# Side-chain replacements in a minibinder against a DUF3870 protein

The target is a DUF3870 domain-containing protein from Bacillales, possibly represented here by a single domain.

Target sequence: MTNVPLPRYTDDAYILATGFAQLPKGTPLTDSQKMFACSLVMDSRTDLVVDASFTFLMGLNEEFIRGLVIGAYLPAEWEKLQATIRKRALVPTQGTVLQALRSALDRYLEGKQQV

Starting binder sequence: GFEEIVRILGSEEVARQMYDAWQRFRAEGTLRALKRFLREMLRIAEENGVSPDAIIRFYDYVMNQ

Predicted starting complex, target first:
């Protein structure tokens, strides 16, 4: 594992996982490859999401979505979380948020298996 | 090192921008700095037409240093 420091998360059980999703292309005349990222800090002993961060969200939207995600147990509560986000986070990037979030979760599960 | 980043990204100019952004994250080392690095990395990639695969390989490379 890298030695990228995250001082608040010094316990070996904490795992940082980052996932990516693609946003729709830009104009028809240019091929923009816009990507969206989600980072999760997971407690690997319990599968608890202890922190989350998202790129390219307005601050209020990020804080609201963070509030839905932090405290979830994943993957066990994935369907419940996904349904909650679909129901309560009525934002244009909702689908991309869910894709990036799932990507981060999959990275976590892959990394946890390799311990 | 930097030479591998150039190989992954296919451009020394793009690699320099990505490396500088990563160095700023590394110097601070917080989740807020990671978010900033991710935003900047993805902006640089968009502006320079870097493929999603290259972005992911770059990120995985530097985060495993």
């Amino acid at each position: 594992m890298t030695n990228v420091p995250l001082p608040r998360y010094t316990d070996d059980a904490y795992i940082l996982a980052t996932g990516f999703a693609q946003l729709p292309k830009g104009t028809p005349l240019t091929d923009s490859q816009k990507m969206f990222a989600c980072s999760l800090v997971m407690d690997s002993r319990t599968d608890l999401v202890v922190d989350a961060s998202f790129t390219f969200l307005m601050g209020l939207n990020e804080e609201f979505i963070r509030g839905l995600v932090i405290g979830a147990y994943l993957p066990a509560e994935w369907e419940k979380l996904q349904a909650t986000i679909r129901k309560r986070a009525l934002v244009p990037t909702q689908g991309t948020v869910l894709q990036a979030l799932r990507s981060a979760l999959d990275r976590y599960l892959e990394g946890k298996q390799q311990v | 090192g930097f030479e591998e980043i150039v190989r992954i990204l296919g451009s020394e100019e793009v690699a320099r921008q990505m490396y500088d952004a990563w160095q700023r994250f590394r110097a601070e080392g917080t989740l807020r700095a990671l978010k900033r690095f991710l935003r900047e990395m993805l902006r640089i990639a968009e502006e320079n037409g870097v493929s999603p695969d290259a972005i992911i390989r770059f990120y995985d490379y530097v985060m495993n240093q």

All structures and binding outcomes are computed predictions, with no experimental measurement behind them.

## L34G + K35A + E46F + S51Q

In the binder's third helix, L34 rests against target L16, K35 forms a salt bridge with target E62, and E46 hydrogen-bonds to target S32 while touching target K34. Binder S51, in a loop, grazes target Q33.

The L34G + K35A + E46F + S51Q change is predicted to hurt binding, and the starting design is kept. The variant has no reliable modelled position on the target, so its contacts are unknown. Losing a leucine contact and a charge pair could each be costly, and glycine may also weaken the helix.

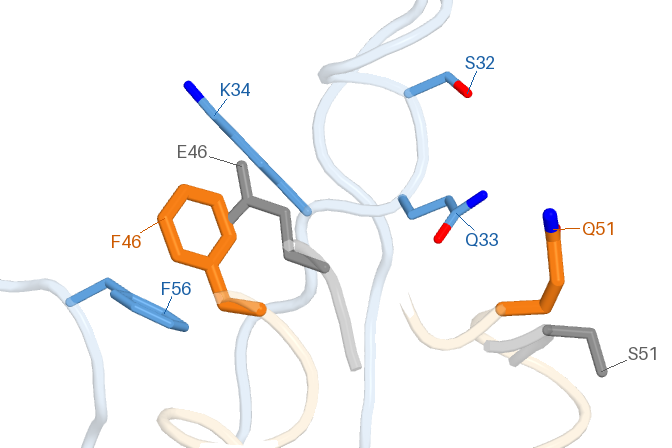
Binder replacements E46F and S51Q, with old side chains in gray, new ones in orange, and target S32, Q33, K34 and F56 in blue. Throughout, dashed lines are the polar contacts of just the one model drawn; the description keeps to bonds found in a majority of the models.

## R39P + V50K

Binder R39, in the third helix, lies against target loop residues T55 and F56. Binder V50, in a loop, only brushes target Q33.

In terms of predicted binding, R39P + V50K is a step backward from the starting design. No dependable complex emerges. Proline is the natural suspect, since it lacks the backbone hydrogen that a helix needs, but the lysine may contribute.

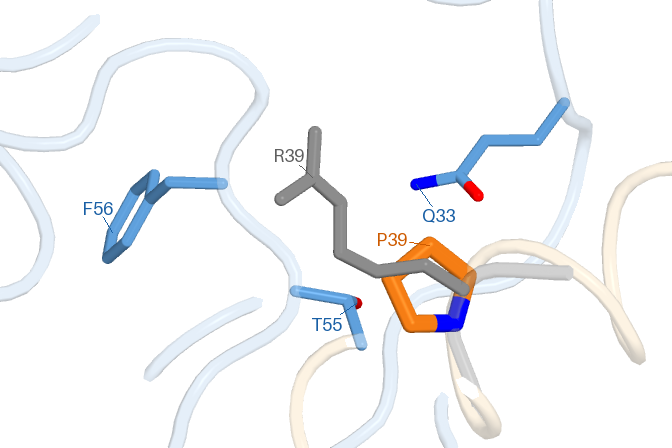
R39P with target Q33, T55 and F56.

## Q23E + M41F + A54S + I55V

Binder M41, in the third helix, touches target F20, and binder I55, in the fourth, touches target M35. Neither Q23 in the second helix nor A54 in the fourth has a lasting target contact.

After Q23E + M41F + A54S + I55V, the binder is expected to bind about as before, and the variant is set aside. F41 still meets target F20, and V55 still meets target M35. Both positions seem to tolerate a nonpolar side chain of a different size.

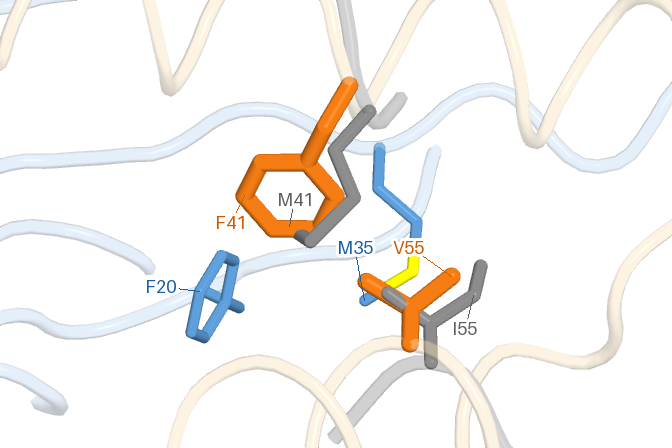
I55V and M41F with target F20 and M35.

## G29F + R39V + P52T + Y59M

Binder loop residue G29 skims target P5, L6 and P7, and R39 lies against target T55 and F56. In the fourth helix, P52 meets target Q22, Q33 and M35, while Y59 covers target T18 and F20 and hydrogen-bonds to the threonine.

Computed scoring of G29F + R39V + P52T + Y59M against the target places it below the starting design. Its placement is too uncertain to assign contacts. Reduced loop flexibility, a valine poorly suited to a helix, and the loss of the proline and tyrosine rings are all possible causes.

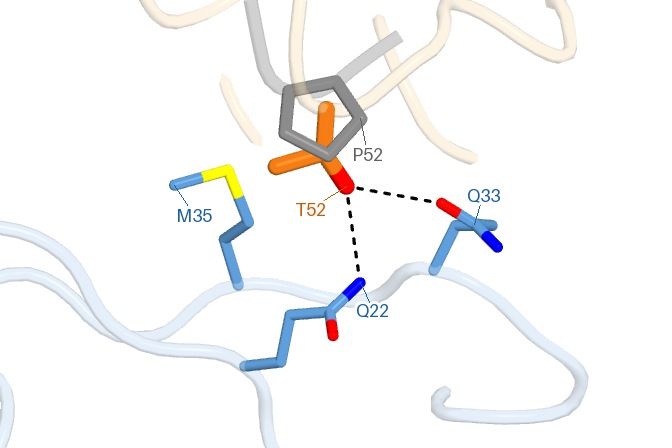
P52T with target Q22, Q33 and M35.

## I56V

Binder I56, in the fourth helix, spans target strand residues F20 and M35.

The I56V change is predicted to be neutral for binding and is not adopted. The shorter valine reaches only target F20, and binder E46 loses its hydrogen bond to target S32. Neither lost contact appears essential.

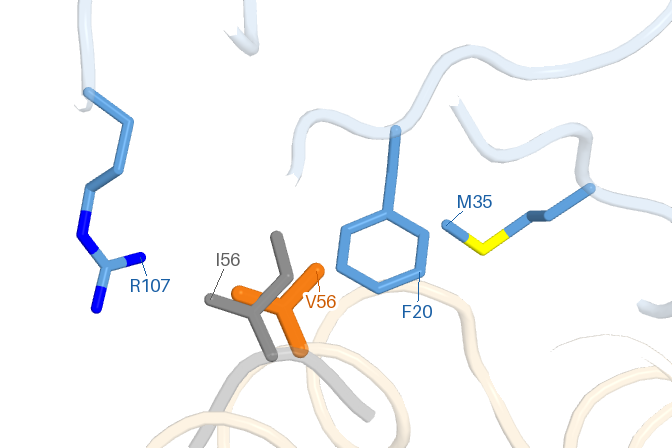
I56V with target F20, M35 and R107.

## N64S

Binder N64, at the end of the fourth helix, makes only glancing contact with target T2.

In terms of modelled binding, N64S is neither a gain nor a loss relative to the starting design, which stays. S64 has no persistent partner. Elsewhere, binder L31 gains target V41 and binder L42 loses target F20. Position 64 probably contributes little.

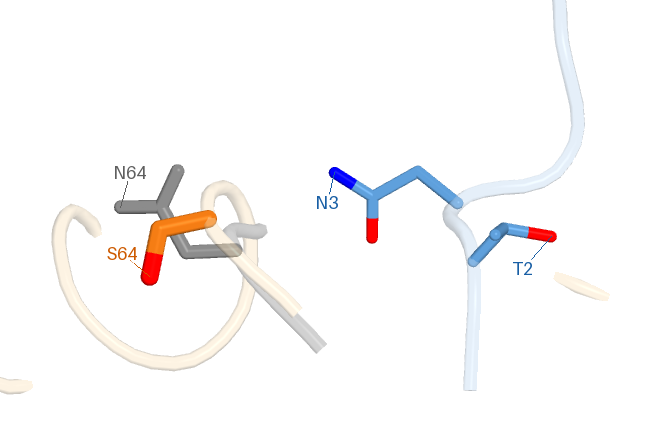
N64S with target T2 and N3.

## L42K

Binder L42 projects from the third helix into a nonpolar patch formed by target F20, M35, F36 and F56.

After L42K, the binder is predicted to bind far more loosely than the starting design. No trustworthy bound arrangement is found. Lysine would probably have to shed the water around its charge to sit among these residues, none of which offers a countercharge.

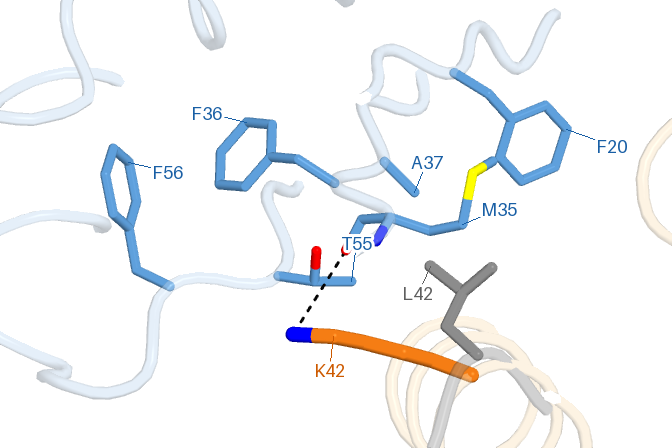
L42K with target F20, M35, F36, A37, T55 and F56.

## L42F

The same leucine, amid target F20, M35, F36 and F56, now becomes phenylalanine.

Computed scoring places L42F far above the starting design, and it becomes the best design so far. F42 keeps target F20, M35 and F36, gives up F56, and adds Q33, A37 and T55. Farther off, binder F25 gains target L6, and binder L31 gains target A52 and S53. Binder R39 loses target F56, and binder E46 loses its hydrogen bond to target S32.

The broad, flat ring likely fills the patch more completely than leucine, burying more nonpolar surface. The distant changes suggest that the whole binder also settles a little differently.

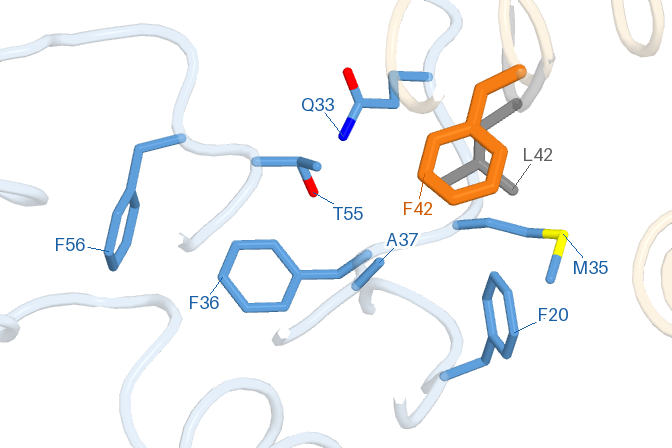
L42F with target F20, Q33, M35, F36, A37, T55 and F56.

## R39F

With F42 carried forward, binder R39 touches only target T55.

The R39F change is computed to be neutral for binding, so arginine stays. F39 reaches target Q33 and L57 as well as T55. The wider contact brings no evident benefit, which suggests that the value of an aromatic ring depends on where it sits.

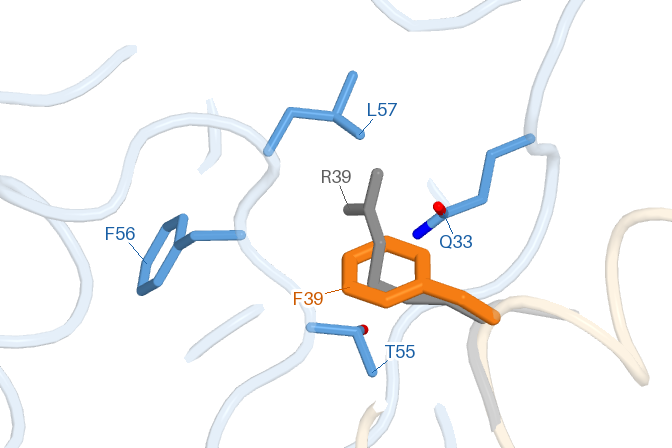
R39F with target Q33, T55, F56 and L57.

## F42Y

Binder F42 sits among target F20, Q33, M35, F36, A37 and T55. Tyrosine adds a hydroxyl at the tip of its ring.

In terms of predicted binding, F42Y is a large step backward from the best design so far. The complex can no longer be modelled with confidence. The hydroxyl may find neither room nor a hydrogen-bond partner. Together with L42K, this points to a site that excludes polar groups.

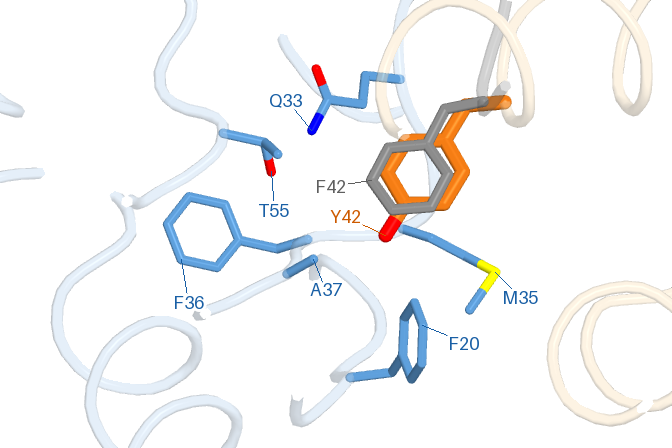
F42Y with target F20, Q33, M35, F36, A37 and T55.

## R39Q + Y59F

Binder R39 rests on target T55. Binder Y59 lies over target T18 and F20, with a hydrogen bond to T18.

After R39Q + Y59F, the binder is expected to bind tighter, and both replacements are carried forward. Q39 keeps target T55 and adds a hydrogen bond to the backbone of target F56. F59 retains the ring contacts but gives up the tyrosine's hydrogen bond. The gain may come from the new backbone bond, from no longer burying a hydroxyl, or from both, since neither replacement is tested alone.

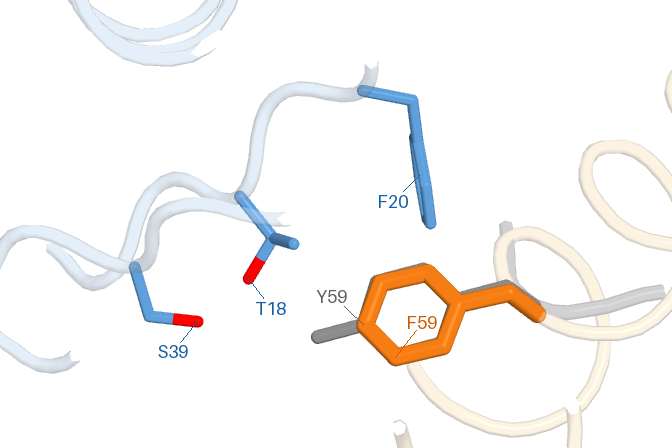
Y59F with target T18, F20 and S39.

## G29I + I55Y + F59T + D60E

Binder G29 lies at the fringe of target P5, L6 and P7. In the fourth helix, I55 touches target M35, F59 covers target T18 and F20, and D60 forms a salt bridge with target R107.

Computed scoring of G29I + I55Y + F59T + D60E places it far below the best design so far. I29 grazes target P7, Y55 keeps target M35, and E60 preserves the salt bridge. T59, however, reaches only target F20. Binder L38 also loses target T18 and A37, and binder F42 loses target F36. Removing the ring at 59 plausibly loosens the central packing, although the other replacements may share the blame.

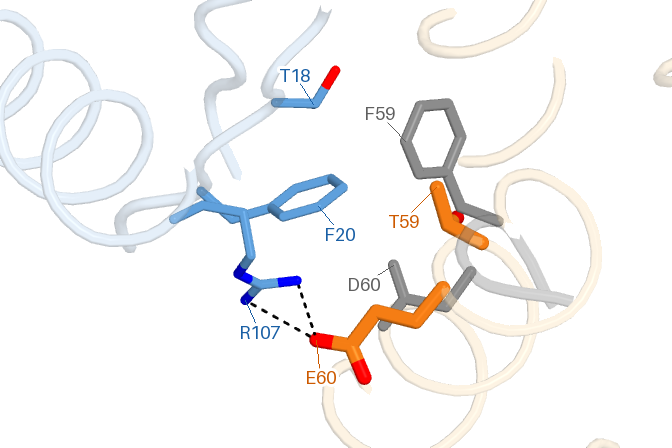
F59T and D60E with target T18, F20 and R107.

## S11D + R16Q

Binder S11, in a loop, and R16, in the second helix, have no regular contact with the target.

The S11D + R16Q change is predicted to be neutral for binding and is not kept. The new residues also stay clear of the target, so the shift toward negative charge is probably too remote to matter.

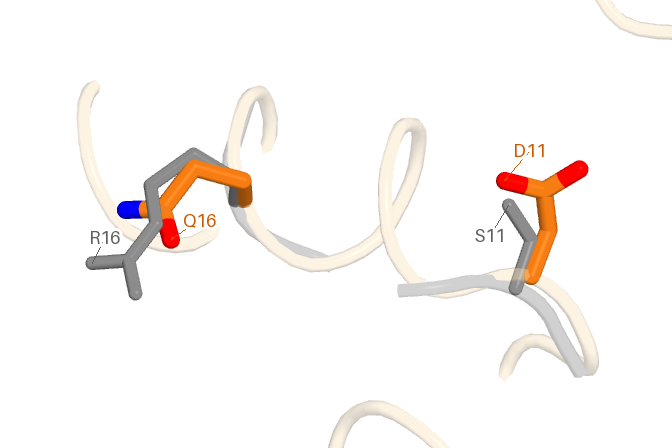
S11D and R16Q, with no target residue near enough to be drawn.

## L9V + A33G

Neither binder L9, in the first helix, nor A33, in the third, consistently touches the target.

In terms of computed binding, L9V + A33G is neither a gain nor a loss, and the best design so far stands. V9 and G33 remain outside the interface. The fold apparently tolerates both smaller residues, although glycine generally destabilizes helices.

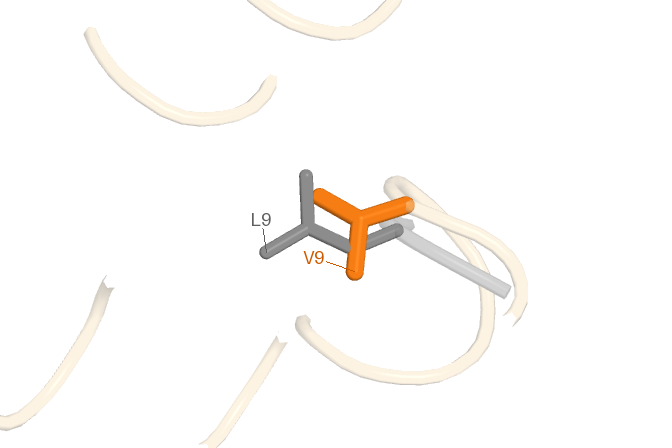
L9V, with no target residue close enough to show.

## F59H + Q65N

Binder F59 covers target T18 and F20, while the terminal Q65 lightly brushes target M1 and T2.

After F59H + Q65N, the binder is expected to bind more loosely, and the variant is dropped. H59 still meets target T18 and F20, and N65 has no stable partner. Binder L38, however, loses target T18, F20 and A37. Because Q65 is peripheral, the smaller, more polar histidine is the likelier cause. L38 also loses contacts in the variant containing F59T, suggesting that the ring at 59 helps seat it.

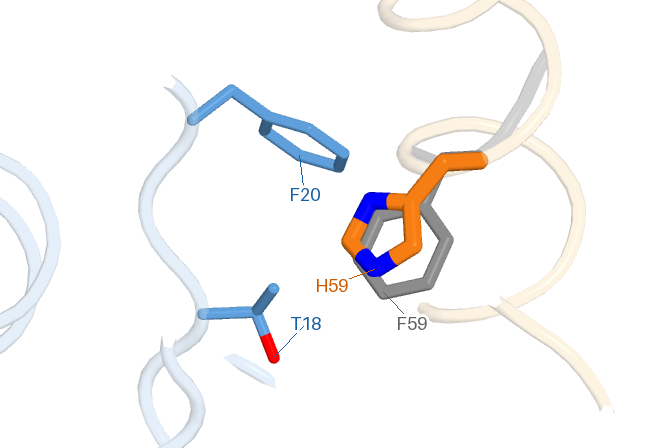
F59H with target T18 and F20.

## I5Q + L9V + R32D + M41L

Binder I5 and L9, in the first helix, and R32, in the third, make no sustained target contact. Binder M41 touches target F20.

Computed scoring of I5Q + L9V + R32D + M41L places it above the best design so far, and all four replacements are carried forward. None of the new residues, even L41, steadily touches the target, but binder K35 gains target F54. These contacts do not readily explain the improvement. Altered internal packing or surface charge may be involved, and no single replacement can be credited.

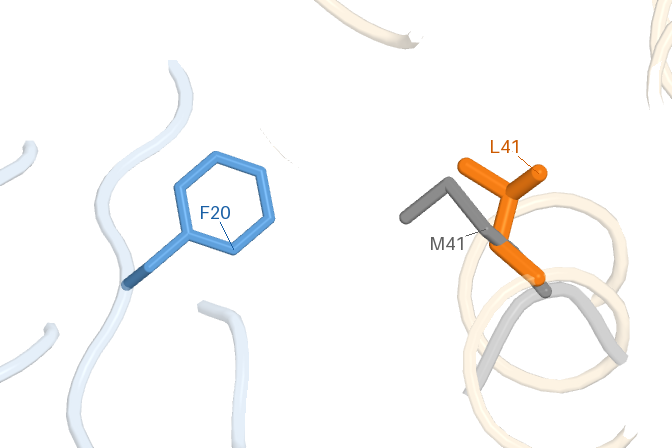
M41L with target F20.

## P52L

Binder P52, at the start of the fourth helix, now rests against target Q22 and M35.

The P52L change is predicted to hurt binding, so proline stays. L52 keeps both partners and adds target F20, while binder I56 loses target M35. That contact also disappears in the neutral I56V variant, so its loss is a weak explanation. More plausibly, the compact, rigid proline sets the start of the helix in a way that leucine cannot.

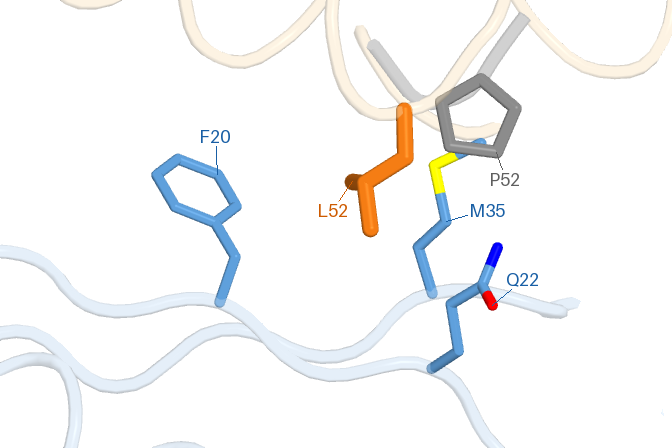
P52L with target F20, Q22 and M35.

## L38M + Q39H + E46S + I56K

Binder L38, in the third helix, contacts target T18, F20, A37 and T55. Q39 touches target T55 and hydrogen-bonds to the backbone of target F56. E46 grazes target K34, and I56 spans target F20 and M35.

In terms of predicted binding, L38M + Q39H + E46S + I56K is a step backward from the best design so far. M38 loses target T18, H39 loses the backbone bond, S46 meets target Q33, and K56 keeps the isoleucine's partners. Binder V50 gains a backbone hydrogen bond to target S32, and binder P52 trades target Q22 for D31. These gains at the edge probably cannot offset poorer central packing, the lost bond and a charge beside nonpolar residues, though the effects cannot be separated.

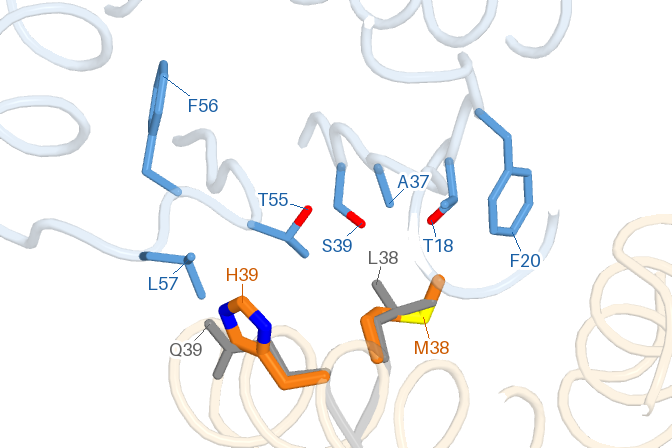
L38M and Q39H with target T18, F20, A37, T55 and F56.

## The resulting design

The best design overall carries I5Q + L9V + R32D + R39Q + M41L + L42F + Y59F. It is predicted to bind far better than the starting design, and its interface is modelled with confidence.

Final binder sequence: GFEEQVRIVGSEEVARQMYDAWQRFRAEGTLDALKRFLQELFRIAEENGVSPDAIIRFFDYVMNQ

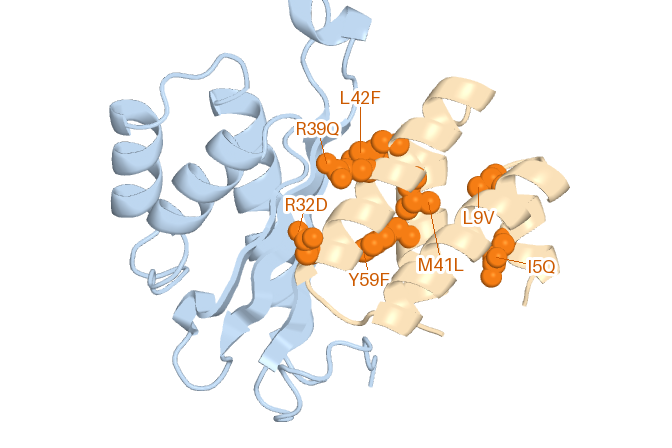
The whole final complex, with the target in pale blue, the binder in pale orange, and side chains that differ from the start as orange spheres.

## What this target wants from a binder

The predictions favor a nonpolar face, formed by the binder's third and fourth helices, laid over target strand residues T18, F20, M35, F36 and A37. The clearest preference is at binder position 42, where phenylalanine far outperforms leucine. Around it, the favored design has L38, F59, the aliphatic I55 and I56, and a compact P52. Valine is tolerated at 55 or 56, and the evidence for 38 and 59 comes only from combined replacements.

Binder F25, L31 and L34 extend the nonpolar surface. Its polar contacts have definite partners: binder K35 pairs with target E62, binder D60 with target R107, and binder Q39 with the backbone of target F56.

Above all, the predictions argue against a charge or a hydroxyl at position 42, and they also disfavor leucine at 52. With less certainty, they disfavor smaller or more polar residues at 59, lysine at 56, and proline within the third helix. They do not reward added contacts as such, and appear to favor side chains that match the shape and polarity of the site while leaving their neighbors well seated.